A site that mixes arginines, exposed backbone and hydrophobic loops asks a binder to do several things together: accommodate positive charge, pair with peptide groups and cover nonpolar surface. The target here, an RNA-binding S4 domain-containing protein from the FCB group of bacteria, poses this problem to a nanobody. All structures and binding outcomes described here are computed rather than measured.

Target sequence: MRLDIFLKNTGLIKQRSEAKRACDAGRVQIGGQQAKASHAVVVGEQIHIATPSRLLDIEVLGIPERPPSRRDRRRFYRILREEYLDPYEDLSF

Starting nanobody: QLQLVESGGGLVQAGGSMRLSCAASRNIGRILMGWHRQAPGKQRELVAKIDFDTTTYADSVKGRFTISRDNTKNTVYLQMNSLKVEDTAVYYCAAGDLLTRKSYWGQGTQVTVSS

This is the structural model for those sequences.
């Protein structure tokens, strides 16, 4: 499964186009390197994700064959590290 | 080293419109851009932010304010319609580089809405 589809299907990023742009901008990293949107996701990979809403380090636990329900999204990844941003408060800028 | 310069503030009557501009010193196409405001005696608050084509607004300004960006001019805009006295504040342009975790702020522009 492509990384941009994985990020969208797990709800880690809301839109596939946003996920692709995040990858292209270097905001998604695997092994400290910019990950391509087309990267084939592998179980056990650790993914660093920077969005305006939060910063995440996740481990891939499974690859969804179809978009999961909201309840099932967390079955496909484990959060290793997370920092939330309040949508109504100042960001790091 | 990203410099931000706001313009377009001033005095406006309630119900009126105003457009703020924020000129950036370099390319902002991959930078999180936003507008914040601070009214007298209050904490600074987010008004609107834009990341690529994705926009987010404070509930108090939804439907009245529009953030937009012209990457060819390195400029961000805030179109403010149906202005209320409560919108009176200093408005700040802000930039966030999510890769370096650095932020940059303009000096602010005063917006005063009279009844």
């Amino acid at each position: 499964m492509r990384l941009d589809i994985f990020l969208k299907n797990t709800g880690l990023i809301k839109q596939r186009s946003e996920a692709k742009r995040a990858c292209d901008a270097g905001r998604v990293q695997i092994g400290g390197q910019q990950a391509k949107a087309s990267h084939a996701v592998v179980v056990g990979e650790q993914i660093h994700i920077a969005t305006p809403s939060r910063l995440l380090d996740i481990e891939v636990l499974g690859i969804p064959e179809r978009p999961p329900s909201r309840r099932d999204r967390r079955r496909f990844y484990r959060i290793l590290r997370e920092e939330y941003l309040d949508p109504y408060e100042d960001l790091s800028f | 080293q990203l410099q931000l310069v706001e313009s377009g503030g001033g005095l406006v009557q309630a119900g009126g419109s105003m457009r703020l501009s924020c000129a950036a010193s370099r390319n902002i196409g991959r930078i999180l851009m936003g507008w914040h405001r601070q009214a007298p005696g209050k904490q600074r608050e987010l008004v609107a932010k834009i990341d690529f084509d994705t926009t987010t607004y404070a509930d108090s300004v939804k439907g009245r304010f529009t953030i937009s960006r012209d990457n060819t001019k390195n400029t961000v805009y805030l179109q403010m319609n149906s202005l209320k006295v409560e919108d009176t504040a200093v408005y700040y342009c802000a930039a966030g580089d999510l890769l370096t975790r650095k932020s940059y702020w303009g000096q602010g522009t005063q917006v005063t809405v009279s009844s």

Numbering runs sequentially along each chain and follows no antibody scheme. At the start, target Arg27 forms a salt bridge with binder Asp51 and is flanked by binder Phe52, Leu98 and Leu99. Target Phe93 lies against binder Leu32, His36, Ala94, Ser103 and Trp105. Each trial mutates the working design, the best so far, and is compared with it.

If Arg30Val is made in CDR1, predicted binding is better. The arginine hydrogen-bonds to the backbone of target Asp24 and rests on Ala25, whereas valine sits against target Gly26 and Arg27 in a shifted pose. Binder Gly29 gains a backbone hydrogen bond to target Arg27, and binder Phe52 reaches target Ala25. A shorter side chain may let the loop settle better, even though binder Arg69 now brings a like charge near that arginine. The mutation is kept.

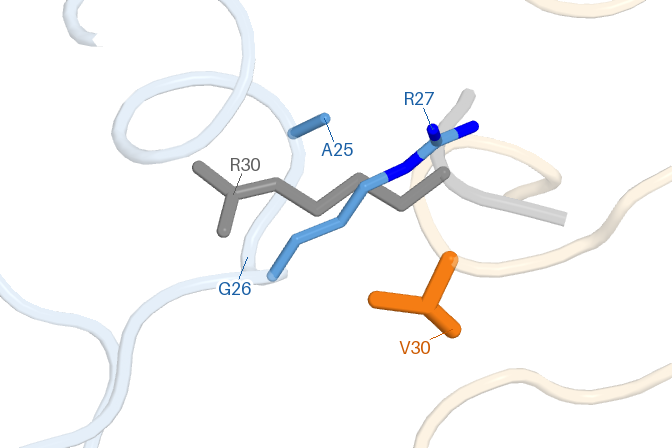
Arg30Val near target Ala25, Gly26 and Arg27, with the old side chain in gray overlaid on the new pose, the new one in orange and the target in blue. Each close-up shows one of several predicted models, with close polar atoms joined by dashes; the text goes by what most predictions agree on, which may be fewer bonds.

In silico, the affinity of the CDR2 variant Asp53Glu falls far below that of the working design. Asp53 forms a salt bridge with target Arg21, and the variant cannot be placed reliably on the target. Glutamate preserves the charge but adds a methylene, which suggests that reach matters here.

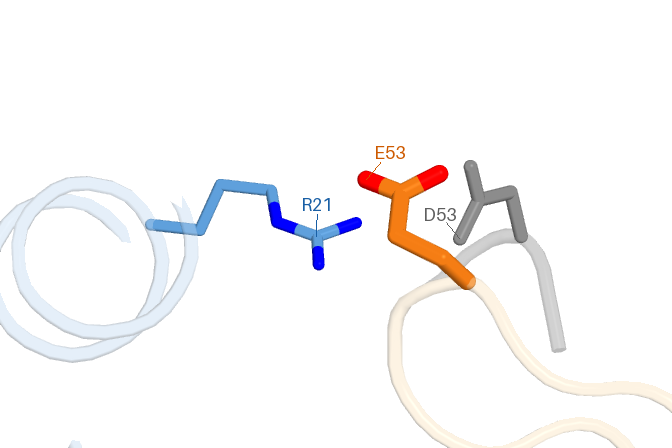
Asp53Glu, overlaid on the earlier pose, with target Arg21.

Between the working design and the CDR1 variant Leu32Gln, the working design is the better predicted binder by far. Leu32 only grazes target Arg27, yet glutamine leaves no dependable binding pose. So light a contact does not explain the loss, though the position may need nonpolar character.

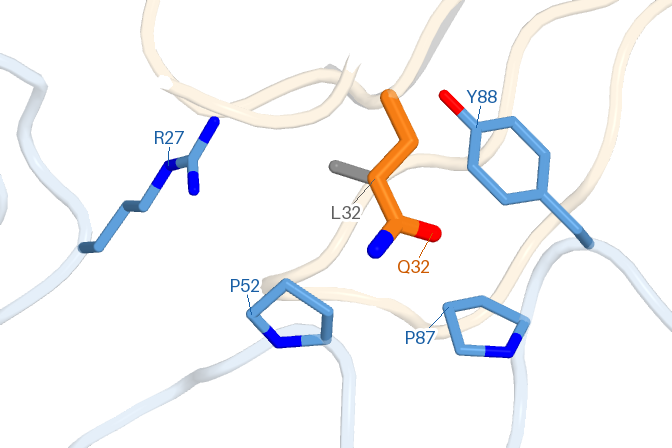
Leu32Gln, overlaid on the earlier pose, with target Arg27, Pro52, Pro87 and Tyr88.

With Gly29Phe in CDR1, the binder is expected to hold the target much less firmly. Gly29 uses its backbone to hydrogen-bond to target Arg27, and no convincing complex emerges with phenylalanine. That close approach probably depends on the small size or flexibility of glycine.

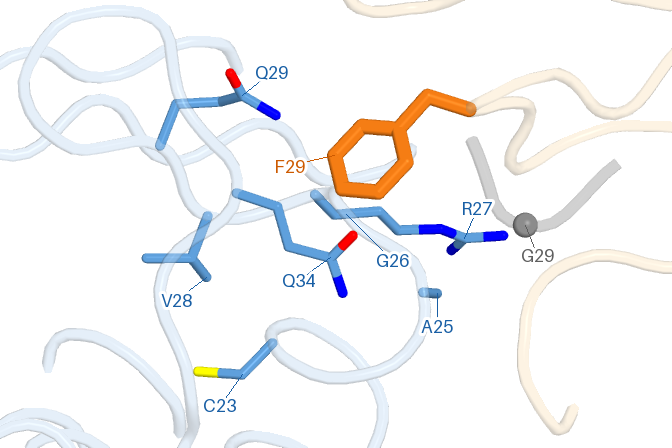
Gly29Phe, overlaid on the earlier pose, with target residues including Ala25, Gly26, Arg27 and Gln29.

If Ile50Tyr is made in CDR2, binding is likely to be far poorer. Ile50 has no persistent contact with the target, and the variant's placement is uncertain. The cause may be indirect, such as a bulky ring disturbing the support for neighboring binder Asp51 and Phe52.

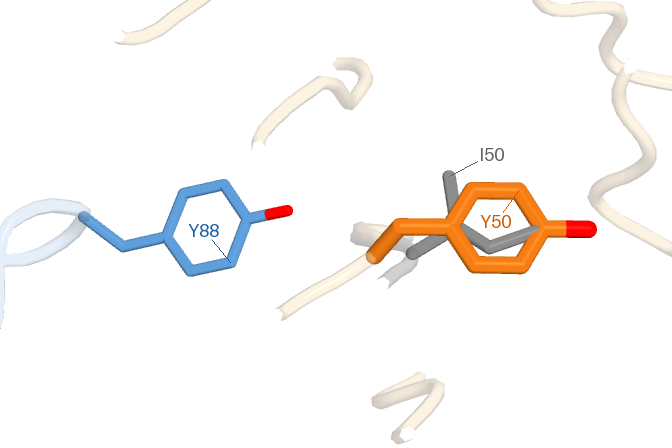
Ile50Tyr, overlaid on the earlier pose, with target Tyr88.

The computed affinity of the CDR3 variant Gly96Val improves over the working design. Glycine scarcely reaches target Leu91, while valine packs against both Leu91 and Phe93. Binder His36 also gains a hydrogen bond to the backbone of target Leu91. A compact hydrophobic side chain appears to fill space beside these nonpolar residues, and Val96 is carried forward.

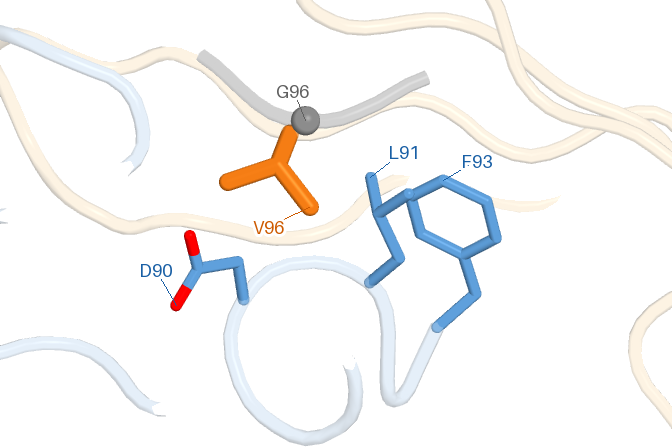
Gly96Val with target Asp90, Leu91 and Phe93.

Of the working design and the CDR3 variant Ala95Met, the prediction strongly favors the working design. Ala95 just brushes target Phe93, and methionine yields no well-defined pose. Although the position next door accepts added bulk, this one seems to have little room.

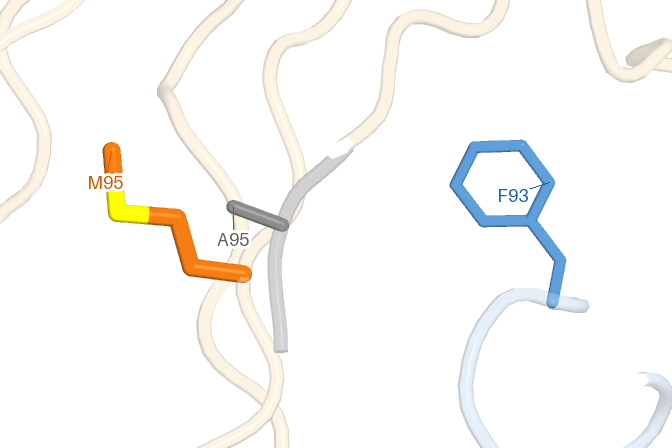
Ala95Met with target Phe93.

With Val30Ala, the modelled binder holds the target more firmly. Valine's packing against target Gly26 and Arg27 gives way to a hydrogen bond between the backbones of binder Ala30 and target Ala25. Elsewhere, binder Arg101 trades its salt bridge with target Glu83 for a hydrogen bond to the backbone of target Thr51. The progression from arginine to valine to alanine suggests that trimming this side chain helps the main chains meet. Ala30 joins the working design.

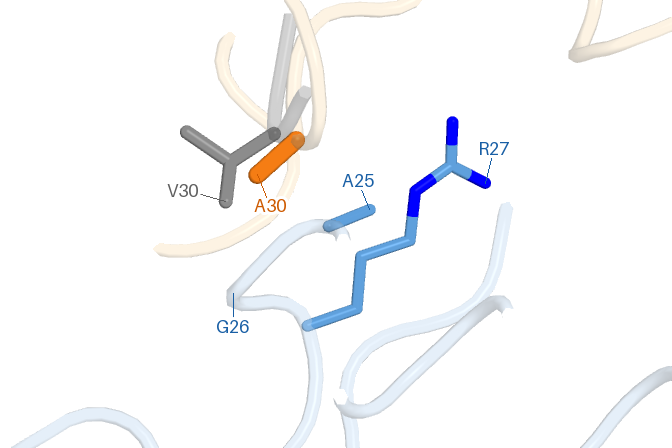
Val30Ala with target Ala25, Gly26 and Arg27.

If Lys49Phe is made in CDR2, binding is expected to be poorer. Lysine lightly touches target Tyr88 and Leu91, and phenylalanine packs against Tyr88. Binder Leu32 gains contact with target Pro87, but binder Arg101 loses its hydrogen bond to target Thr51. The new packing may not repay the loss of that bond or of the lysine's charge.

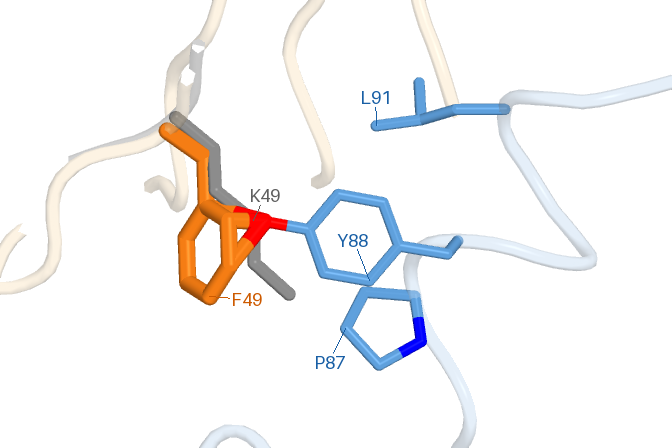
Lys49Phe with target Pro87, Tyr88 and Leu91.

In silico, the affinity of the Thr56Leu variant is on par with the working design. Neither side chain at this CDR2 position keeps in contact with the target, so the added hydrophobic surface presumably has nothing to cover. Thr56 stays.

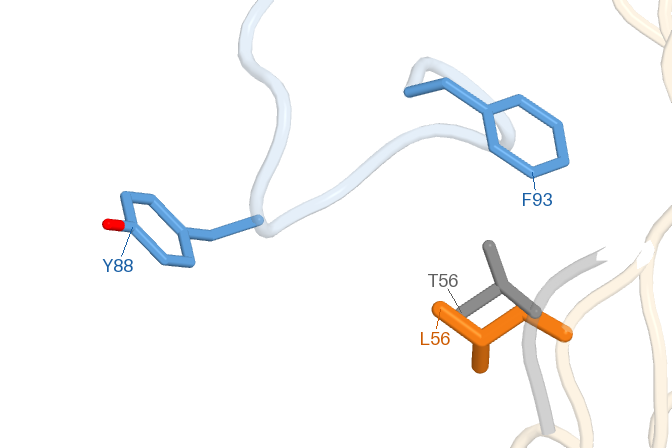
Thr56Leu with target Tyr88 and Phe93.

Between the working design and a variant carrying both Lys49Arg and Leu99Phe, the better predicted binder is the variant. Arg49 retains the positive charge and replaces lysine's glancing contacts with packing against target Tyr88 and Phe93, rings that suit a flat guanidinium group. In CDR3, Leu99 rests on target Gln29, whereas Phe99 spreads across target Arg27, Gln29, His48 and Ala50. Either mutation or both could supply the gain, and both are carried forward.

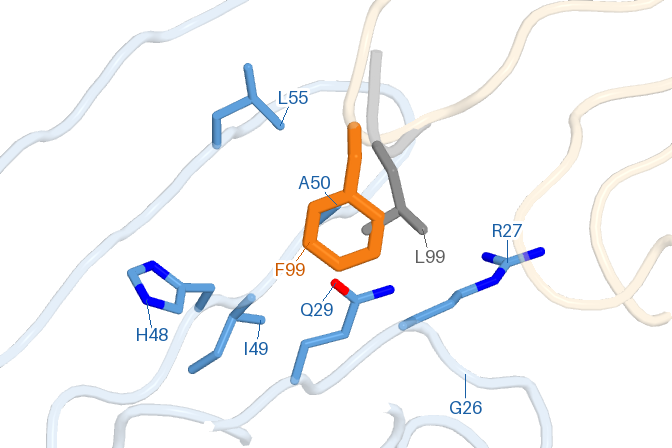
Leu99Phe with target residues including Arg27, Gln29, His48 and Ala50.

With Leu32Met and Val96Trp together, the binder is predicted to hold the target less firmly. Met32 keeps leucine's contact with target Pro52 and adds Pro87 and Phe93. Trp96 keeps valine's contact with target Phe93 and also adds Pro87. The two side chains may crowd the same patch, although neither can be blamed alone. More contact need not mean a better fit.

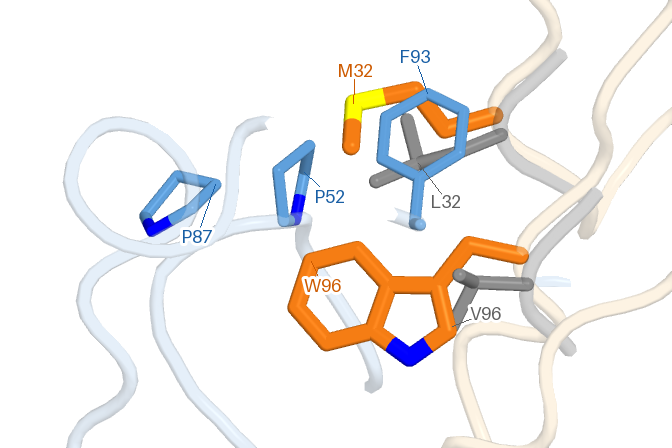
Leu32Met and Val96Trp with target Pro52, Pro87 and Phe93.

If Leu98Phe is made in CDR3, modelled binding is far poorer. Leucine nestles against target Arg27, Thr51 and Pro52, and the ring exchanges Thr51 for Ala50. Binder Leu32 loses its hold on target Pro52, while binder Arg101 picks up target Glu89. These modest changes only partly explain so large a drop, but the spot seems shaped for a branched aliphatic group.

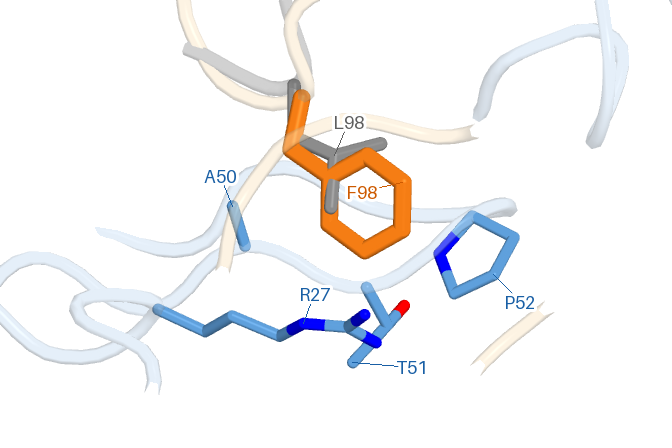
Leu98Phe with target Arg27, Ala50, Thr51 and Pro52.

The computed affinity of a variant combining Asp51Gln and Val96Trp declines sharply relative to the working design. The salt bridge from binder Asp51 to target Arg27 disappears and the pose shifts, leaving Gln51 skimming target Leu85 and Pro87. Trp96 touches target Leu91 as well as Phe93. New hydrogen bonds form elsewhere, but binder Ala30 loses its bond to target Ala25, and binder Leu32 leaves target Pro52. The missing charge pair is a plausible cause, though this trial does not separate the mutations.

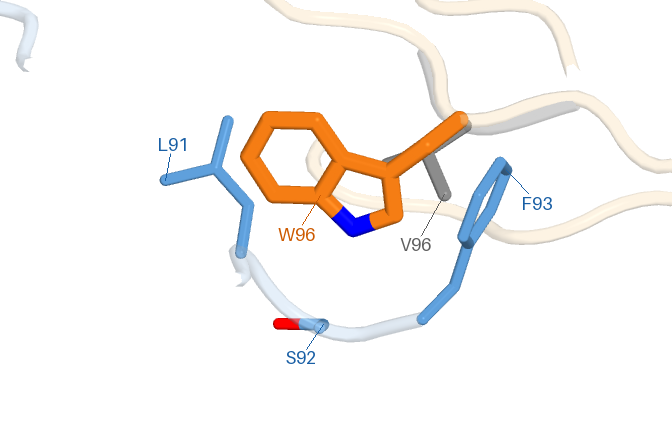
Val96Trp, with the old binder overlaid on the new pose, beside target Leu91, Ser92 and Phe93.

Of the working design and a variant with both Gly29Trp and Leu32Met, the working design is expected to bind much better. Gly29 hydrogen-bonds to target Arg27 and Leu32 lies against target Pro52, whereas the variant has no trustworthy pose. This echoes the earlier aromatic substitution at binder position 29, though methionine may contribute.

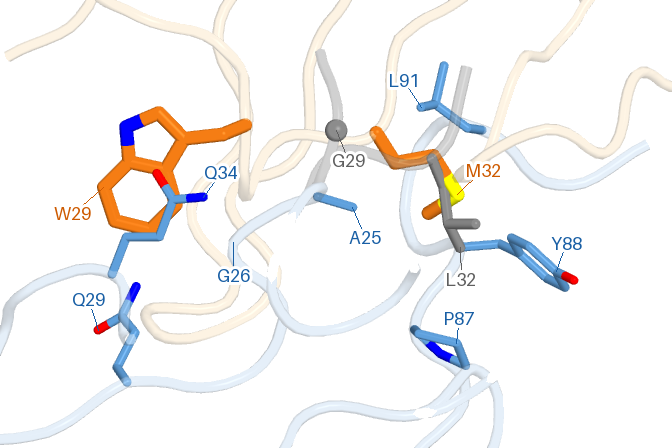
Gly29Trp and Leu32Met with target residues including Ala25, Gly26, Pro87 and Tyr88.

With Thr54Val in CDR2, the modelled binder holds the target about as firmly. Swapping a hydroxyl for a methyl preserves the shape, and neither residue engages the target steadily. Binder His36 gains packing against target Leu91 without evident benefit, so Thr54 stays.

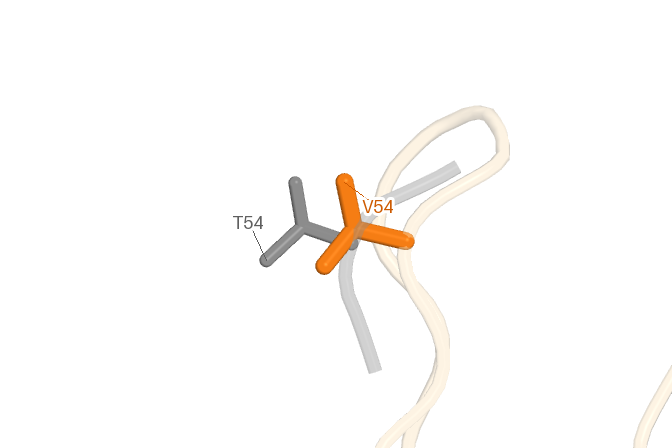
Thr54Val, with no target residue near enough to be drawn.

If Ala95Trp is made, binding is likely to be far poorer. Alanine's faint contact with target Phe93 is lost, and tryptophan finds no lasting partner on the target. Binder Ala58 now touches target Phe93 and binder Phe99 reaches target Ile49, gains that do not explain the decline. As with methionine, bulk here may disrupt the nanobody's own packing.

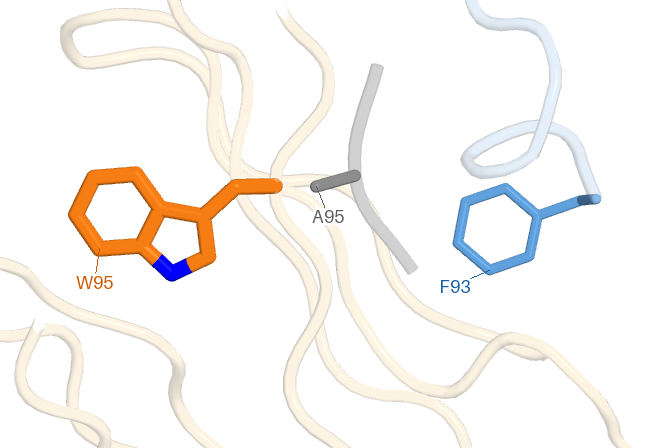
Ala95Trp with target Phe93.

In silico, the affinity of the Asp51Asn variant drops steeply relative to the working design. Asparagine is nearly the size of aspartate but neutral, and the salt bridge to target Arg27 gives way to marginal contact with target Asp86 and Pro87. The pose shifts, and although binder Asn27 and Gly29 find new hydrogen bonds, binder Ala30, Leu32 and Phe52 lose their contacts with target Ala25, Pro52 and Arg21, respectively. Together with the glutamine trial, this suggests that the negative charge anchors the whole arrangement.

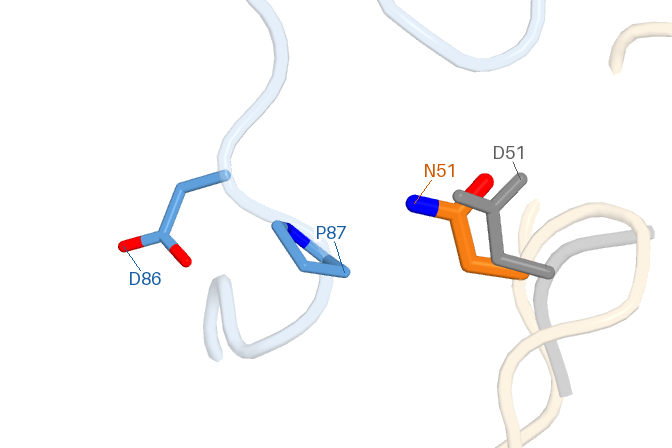
Asp51Asn, with the old binder overlaid on the new pose, beside target Asp86 and Pro87.

The best design of the series carries Arg30Ala, Lys49Arg, Gly96Val and Leu99Phe. It is predicted to bind far better than the start, and its interface is modelled with confidence.

Final sequence: QLQLVESGGGLVQAGGSMRLSCAASRNIGAILMGWHRQAPGKQRELVARIDFDTTTYADSVKGRFTISRDNTKNTVYLQMNSLKVEDTAVYYCAAVDLFTRKSYWGQGTQVTVSS

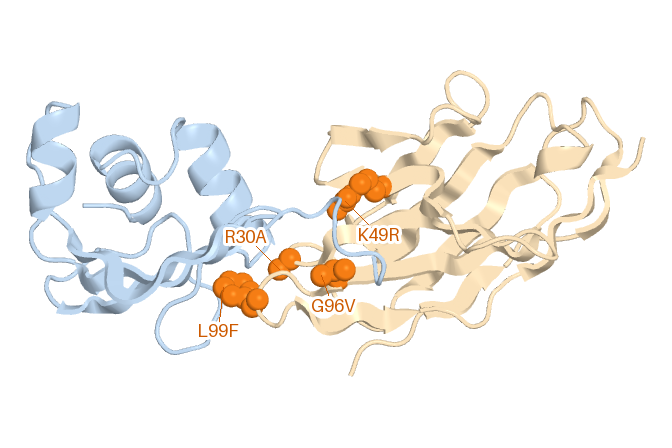
The whole final complex, with the target in pale blue, the binder in pale orange and the side chains that differ from the start as orange spheres.

The predictions favor a binder organized around target Arg27 and Phe93. On the Arg27 side, they call for a negative charge at binder Asp51, with Phe52 and the branched Leu98 packed alongside and the short Asp53 retained. Small residues at binder positions 29 and 30, glycine and alanine, suit backbone hydrogen bonding with target Arg27 and Ala25, while binder Leu32 covers target Pro52. On the Phe93 side, they favor a compact hydrophobic Val96 on the binder, supported by His36 and Ala94. Binder Arg49 and Phe99 are favored as a pair, the first against target Tyr88 and Phe93 and the second reaching the target strand at His48 and Ala50.

The changes to avoid in the binder, by the same predictions, are neutralizing Asp51, lengthening Asp53, making Leu32 polar, enlarging Gly29 or Ala95, and putting aromatic rings at positions 49, 50 or 98. Tryptophan at 96 is disfavored in both combinations tried, while the hydrophobic swaps at 54 and 56, which make no steady contact with the target, offer no predicted gain.